# Fitting a minibinder to HPr

An arginine projects from a helix of the phosphocarrier protein HPr from Eubacteriales, putting a positive charge near a hydrophobic patch rich in methionine. This surface is the target for a 93-residue minibinder.

Target sequence: MQEAIVKSKNGIHARPASMIASLANQYSGEIALIKGEKSYNAKSIMSIMSMGLQENDLVKVEAKGDGAEAIELEIQKIINDIQE

Starting binder: SNSLYRPPSEAEFKLIAQQMYNFLPKPLKELYEKYGLLNLKVVKSYSEEKIREIEDKFFKLVKKEVKDEEEKKKIITVLRGFFIFLLEIVRNN

Backbone model:
Amino acid sequence: MQEAIVKSKNGIHARPASMIASLANQYSGEIALIKGEKSYNAKSIMSIMSMGLQENDLVKVEAKGDGAEAIELEIQKIINDIQE
Amino acid sequence: SNSLYRPPSEAEFKLIAQQMYNFLPKPLKELYEKYGLLNLKVVKSYSEEKIREIEDKFFKLVKKEVKDEEEKKKIITVLRGFFIFLLEIVRNN
């Protein structure tokens, strides 16, 4: 499980959500984004957008299966690096 | 504001726009079709002011047609994110 902070001033809108979902869909196992106690499917653009992630929000990235840590780190990097 | 902005490819736009369309309840789908939001060329033809007017019409329709408060909040959240994407397209056109 990795943690990331949203840096984007516009939060995680449609295009960043699409970038995350595209990468997550290359991973065969389950992968989720967690905001507070709620878990969201990281493979779904609409699920990610529905999180309402804003600047400075904490997000946890949790994958299950082979290569879990690698995909968690890649998605963490996207979230940390998105800027507006 | 992003000097490294790259416009979306036709495929990238279509994926996002189609997913957004599929997410919306029927009255909002009709409004989406009215303004041609599945078509990148149509979106690019709008001014920033026109996109904001369309967004306002979507918010008004959600408030009128969606009664469940949690569903209303979710749809509004997703719409805001989608319209940020559209605004970036027209601002950088």
């Amino acid at each position: 499980m990795q943690e990331a902070i949203v840096k984007s001033k516009n939060g995680i809108h449609a295009r960043p959500a699409s970038m995350i979902a595209s990468l997550a869909n290359q991973y065969s196992g389950e992968i989720a984004l967690i905001k507070g106690e709620k878990s969201y499917n990281a493979k779904s653009i609409m699920s990610i957008m529905s999180m309402g992630l804003q600047e400075n929000d904490l997000v946890k990235v949790e994958a299950k299966g082979d290569g879990a840590e690698a995909i968690e780190l890649e998605i963490q990097k996207i979230i940390n690096d998105i800027q507006e | 504001s992003n000097s490294l902005y790259r416009p979306p490819s036709e495929a990238e736009f279509k994926l996002i726009a189609q997913q957004m369309y599929n997410f919306l309840p029927k009255p909002l789908k009709e409004l989406y079709e009215k303004y041609g939001l599945l078509n990148l060329k149509v979106v690019k033809s709008y001014s920033e002011e026109k996109i904001r007017e369309i967004e306002d019409k979507f918010f008004k329709l959600v408030k009128k047609e969606v009664k469940d408060e949690e569903e209303k909040k979710k749809i509004i959240t997703v719409l805001r994110g989608f319209f940020i994407f559209l605004l970036e397209i027209v601002r950088n056109n």

All structures and outcomes here are computed rather than measured, with each effect drawn from a comparison of predicted complexes.

At the start, the binder's N-terminal loop runs past HPr Arg15, while its helices 1 and 5 cover HPr Ala14 and the patch around Met46 and Met49. Each trial mutates the current lead, meaning the best design so far, and is compared with it. Target residues are marked HPr, and all others belong to the binder.

## The loop and helices around HPr Ala14 and Arg15

Does the variant with Ser1 to Ala and Tyr5 to Phe show enhanced predicted affinity over the starting design? No, it is comparable. Position 1 makes no steady contact either way, and the ring at position 5 goes from brushing HPr Arg15 to brushing HPr Gln83. Ser3 and Leu4 gain contacts around HPr Arg15 without evident benefit, so the starting design remains the current lead.

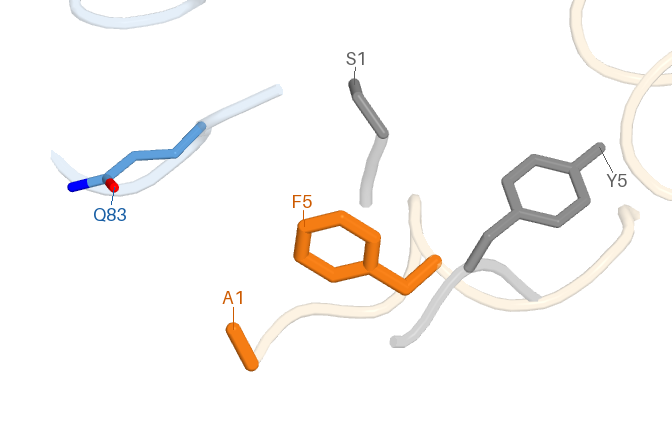
Ser1 to Ala and Tyr5 to Phe with HPr Gln83, the old binder laid onto the new pose, showing old side chains in gray, new ones in orange and target residues in blue. Each close-up shows one of several predicted models, with close polar atoms joined by dashes; some don't hold up in repeat predictions, and the text doesn't count them.

If Ile16 becomes Met, would you expect a stronger or weaker binder? Much weaker, by prediction. On helix 1, Ile16 rests against HPr Ala14 and Ser18, whereas methionine trades the serine for HPr Ile45. Other contacts rearrange, with Ile84 leaving HPr His13 and Phe85 leaving HPr Arg15. The compact, branched isoleucine may seat the helices better.

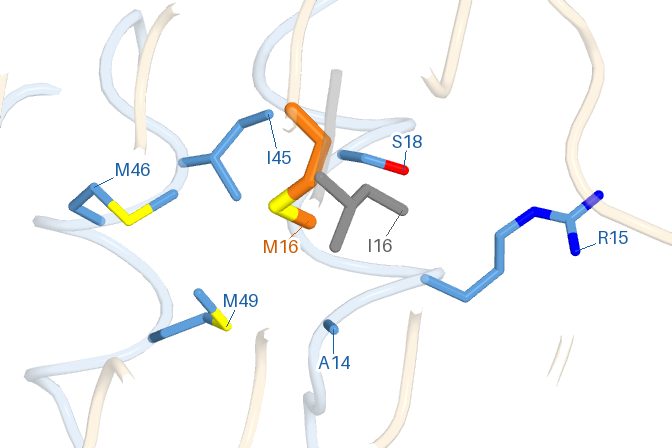
Ile16 to Met among HPr Ala14, Ser18 and Ile45.

What is the binding outcome of Ile16 to Asn with Gly81 to Leu? A large predicted reduction. The variant cannot be placed reliably on HPr, so its contacts are unknown. Asparagine makes a packing position polar, and leucine may crowd the spot on helix 5 where Gly81 forms a backbone-to-backbone hydrogen bond with HPr Ala14. Either could be responsible.

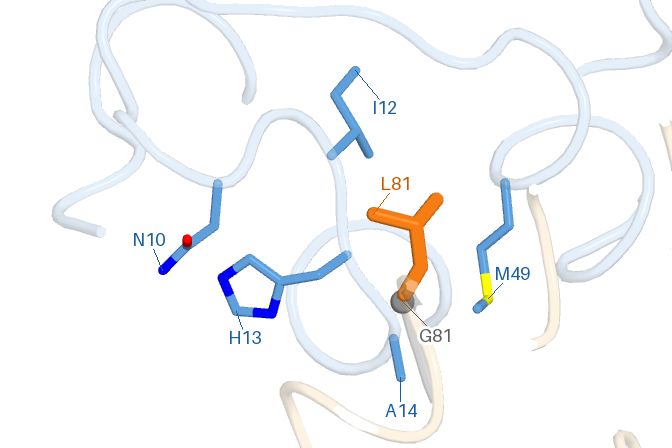
Gly81 to Leu near HPr Asn10, His13, Ala14 and Met49.

## The face of helix 5

Should Ile84 to Phe be avoided? Not necessarily, as it is predicted to be neutral. Both side chains lie against HPr Asn10 and His13, although Phe85 loses its contact with HPr Arg15. Position 84 seems to have room for a larger hydrophobic group.

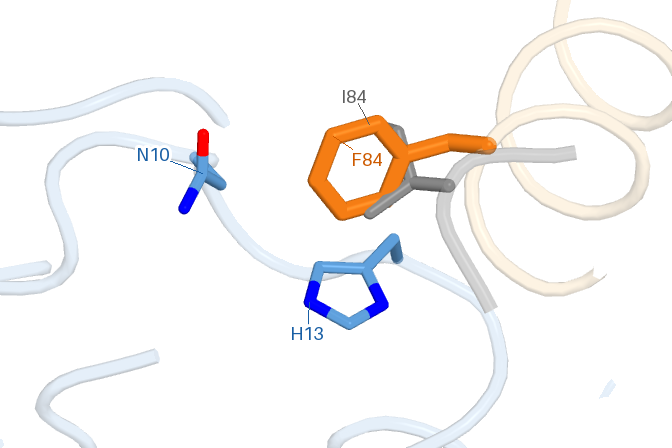
Ile84 to Phe beside HPr Asn10 and His13.

Does the Phe82 to Met variant bind less or more avidly than the current lead? About equally, in the model. Either residue only grazes HPr Ala14 and Met49, which may be why this hydrophobic exchange matters little.

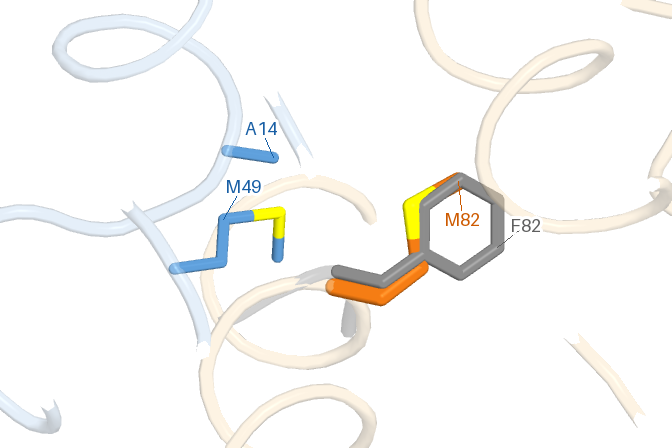
Phe82 to Met near HPr Ala14 and Met49.

Does Arg6 to Gln with Phe85 to Trp enhance affinity? No, predicted affinity is comparable. Loop position 6 hydrogen-bonds to HPr Arg15 through its backbone, and glutamine preserves that bond. Tryptophan keeps the ring's contacts with HPr Ala14 and Arg15 and reaches HPr His13, while Leu15 comes away from HPr Ile45.

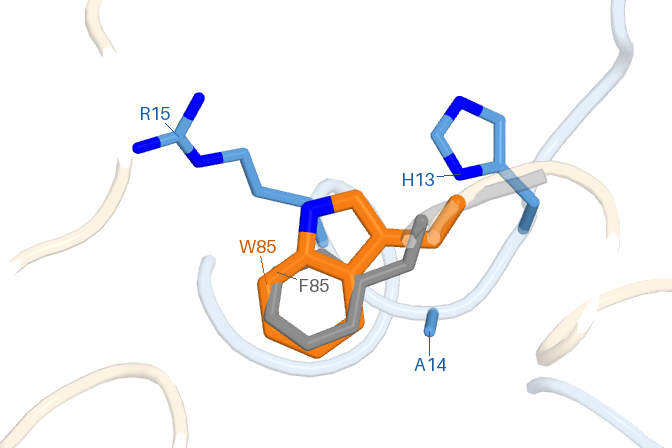
Phe85 to Trp beside HPr His13, Ala14 and Arg15.

## Across helices 1 and 5

Would Glu12 to Tyr with Phe82 to Ile make a stronger or weaker binder? A far weaker one is predicted, and no dependable arrangement of the complex emerges. Tyrosine cannot replace the salt bridge from Glu12, on helix 1, to HPr Arg15. That is a plausible cause, but the branched isoleucine at position 82 may contribute.

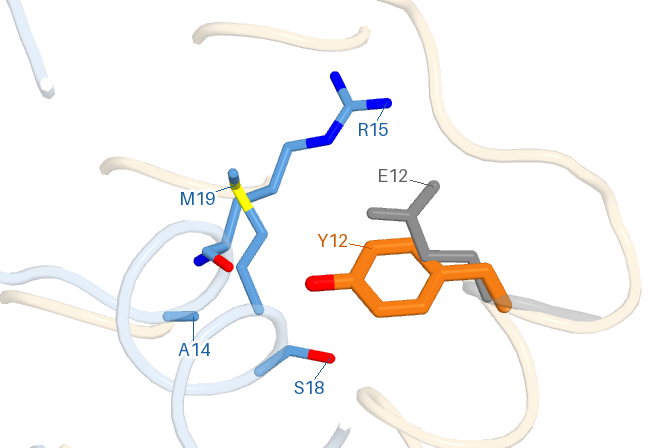
Glu12 to Tyr near HPr Arg15, Ser18 and Met19, with the variant laid onto the earlier design's pose.

What does Leu15 to Lys do to binding? No meaningful shift is predicted. This helix 1 position exchanges packing against HPr Ile45 for a hydrogen bond to HPr Ser22, and Pro8 settles against HPr Arg15. The gains may offset the loss.

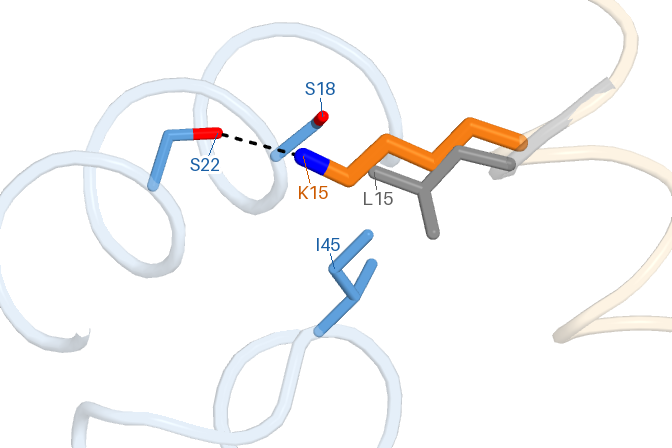
Leu15 to Lys among HPr Ser18, Ser22 and Ile45.

Should Pro7 to Phe with Phe82 to Tyr be avoided? Yes, predicted binding drops sharply. The contacts do not explain it: loop position 7 goes from brushing HPr Arg15 to a backbone hydrogen bond with it, and position 82 still skims HPr Ala14 and Met49. Losing proline's stiffness or burying tyrosine's hydroxyl could be costly.

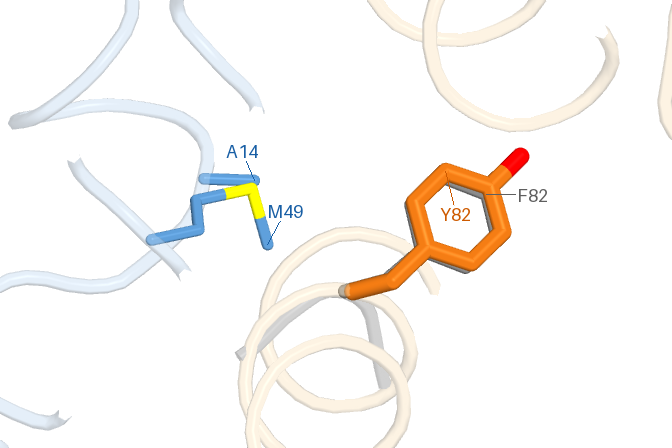
Phe82 to Tyr near HPr Ala14 and Met49.

With Ser1 to Asn and Ile84 to Thr, does the binder hold HPr less or more avidly? Less avidly, by prediction. Position 1 still has no steady partner, while the smaller, more polar Thr84 keeps HPr His13 but loses HPr Asn10. That makes position 84 the likelier cause.

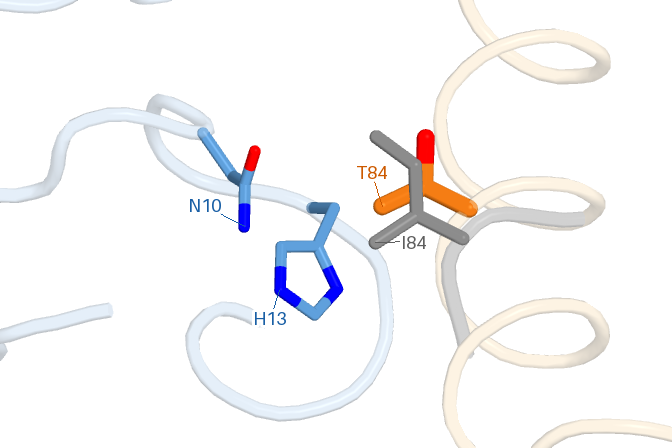
Ile84 to Thr beside HPr Asn10 and His13.

## The N-terminal loop and the helical contacts

Does Arg6 to Glu with Pro8 to Val enhance affinity over the current lead? Yes, predicted affinity is enhanced, and this variant becomes the current lead. Position 6 keeps its backbone hydrogen bond to HPr Arg15, and position 8 still only brushes that residue. Leu4, however, now nestles against HPr Arg15, Pro16 and Met19. A negative charge may suit the arginine's surroundings, or removing proline may let the loop settle. Their effects cannot be separated, and both mutations carry forward.

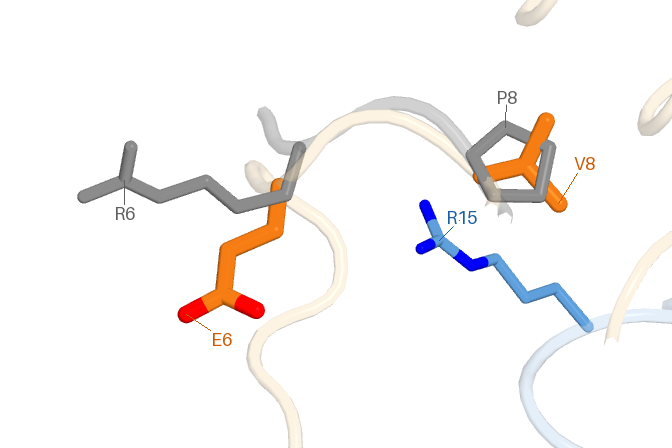
Arg6 to Glu and Pro8 to Val around HPr Arg15.

Would you call the variant with Val78 to Ala and Ile84 to Thr a stronger or weaker binder? Much weaker, in the model. On helix 5, Val78 sits against HPr Met49 and Ser50, whereas alanine scarcely reaches HPr Met46 and Met49. Thr84 again loses HPr Asn10. A new salt bridge from Glu70 to HPr Lys38 and a hydrogen bond from Glu88 to HPr His13 apparently cannot replace the lost packing.

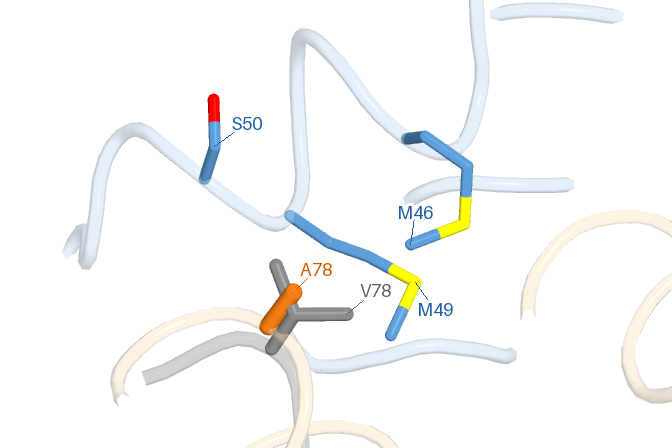
Val78 to Ala near HPr Met46, Met49 and Ser50.

What is the binding outcome of Ser3 to Asn with Tyr5 to Lys? The prediction shows no real change. Asn3 turns a glancing contact with HPr Arg15 into a backbone hydrogen bond, while Lys5 gives up the bond that Tyr5 makes to the backbone of HPr Gln83 in the current lead. These changes may cancel.

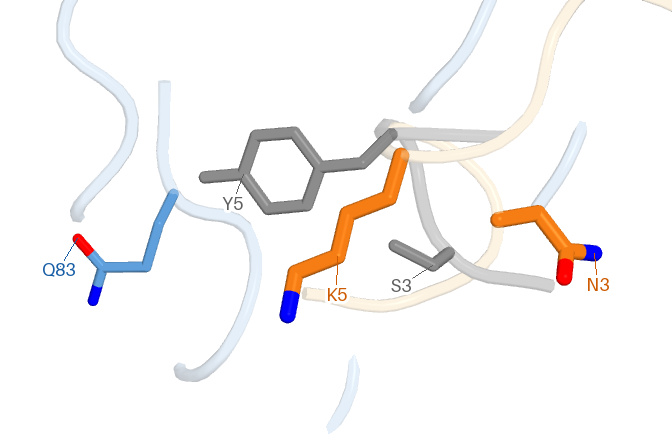
Ser3 to Asn and Tyr5 to Lys with HPr Gln83.

Is Ser3 to Glu with Ile84 to Ser a pair to avoid? Yes, computed binding drops. Neither new residue keeps a steady contact, so the packing of position 84 against HPr Asn10 and His13 disappears. Leu4 also leaves HPr Arg15, Pro16 and Met19. Both losses may matter, despite a new hydrogen bond from Gln19 to the backbone of HPr Ile45.

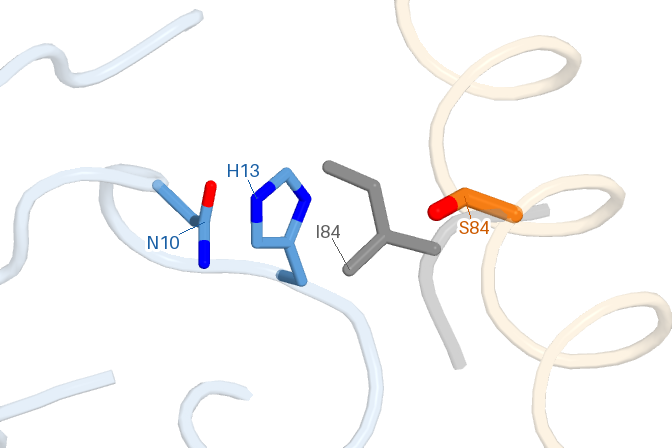
Ile84 to Ser near HPr Asn10 and His13.

Does the variant with Ser3 to Val and Glu12 to Leu bind less or more avidly? It is expected to bind less avidly. Position 3 remains marginal, but Leu12 loses glutamate's salt bridge and close packing with HPr Arg15. Helix 5 also loses contacts at Gly81, Ile84 and Phe85. As with the earlier tyrosine, this suggests that the negative charge matters, though neither trial isolates it.

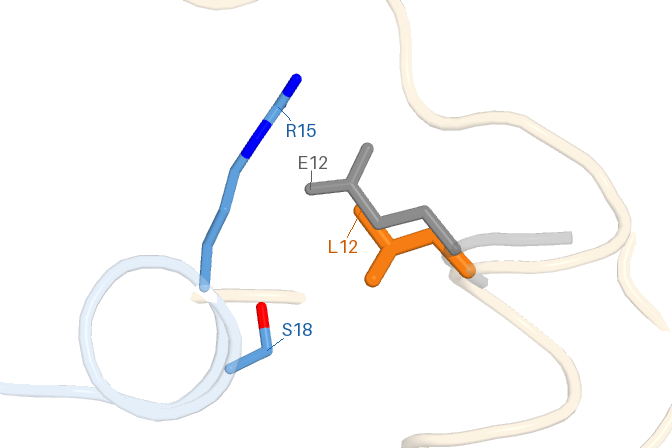
Glu12 to Leu near HPr Arg15 and Ser18.

## The methionine patch

Does Met20 to Gln enhance affinity? No, predicted affinity is diminished. Met20, on helix 1, lies against HPr Met46, whereas glutamine only grazes HPr Met46 and Met49. A polar amide probably suits this oily surface poorly.

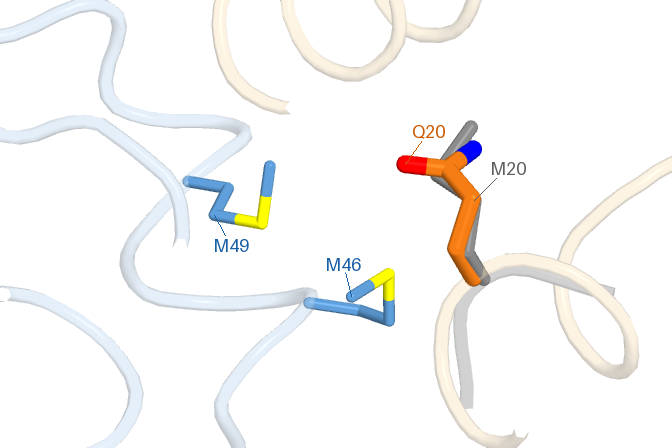
Met20 to Gln near HPr Met46 and Met49.

If Val78 becomes Ile, is the result a stronger or weaker binder? Stronger, by prediction, and it becomes the current lead. The partners remain HPr Met49 and Ser50, so the contacts alone do not explain the gain. Isoleucine's extra carbon may fill the space more snugly, which fits the poor showing of the variant with alanine here.

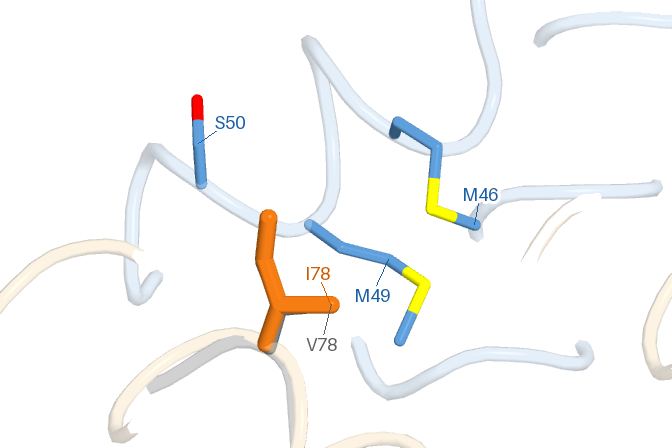
Val78 to Ile near HPr Met46, Met49 and Ser50.

## The whole interface

The best design overall carries Arg6 to Glu, Pro8 to Val and Val78 to Ile. It is predicted to bind better than the start, and its interface is modelled with confidence.

Final binder: SNSLYEPVSEAEFKLIAQQMYNFLPKPLKELYEKYGLLNLKVVKSYSEEKIREIEDKFFKLVKKEVKDEEEKKKIITILRGFFIFLLEIVRNN

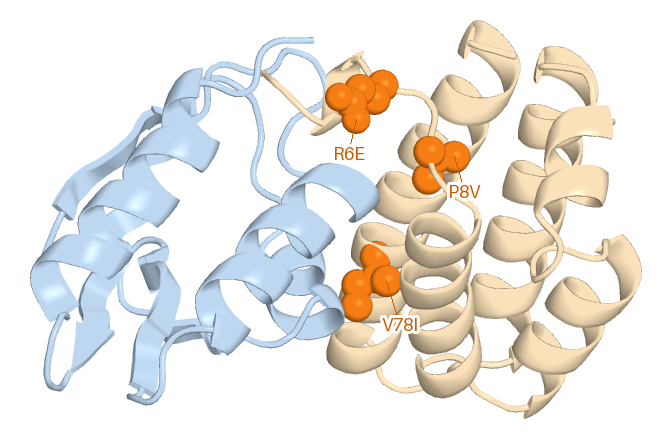
The final complex, with HPr in pale blue, the binder in pale orange and side chains that differ from the start as orange spheres.

Around HPr Arg15, the predictions favor a salt bridge from Glu12 and a loop that offers backbone hydrogen bonds and hydrophobic packing from Leu4, as it does with Glu6 and Val8 together. Near HPr Ala14, they favor branched Ile16, with Gly81 retained and an aromatic ring at position 85. The methionine patch appears to want hydrophobic side chains that reach it, Met20 and Ile78, while HPr Asn10 and His13 accept either Ile or Phe at position 84.

The predictions argue against Met at position 16 and Gln at 20. On the less certain evidence of paired mutations, they also discourage removing the charge at 12, shrinking 78, placing small polar residues at 84, and combining Asn16 with Leu81 or Phe7 with Tyr82.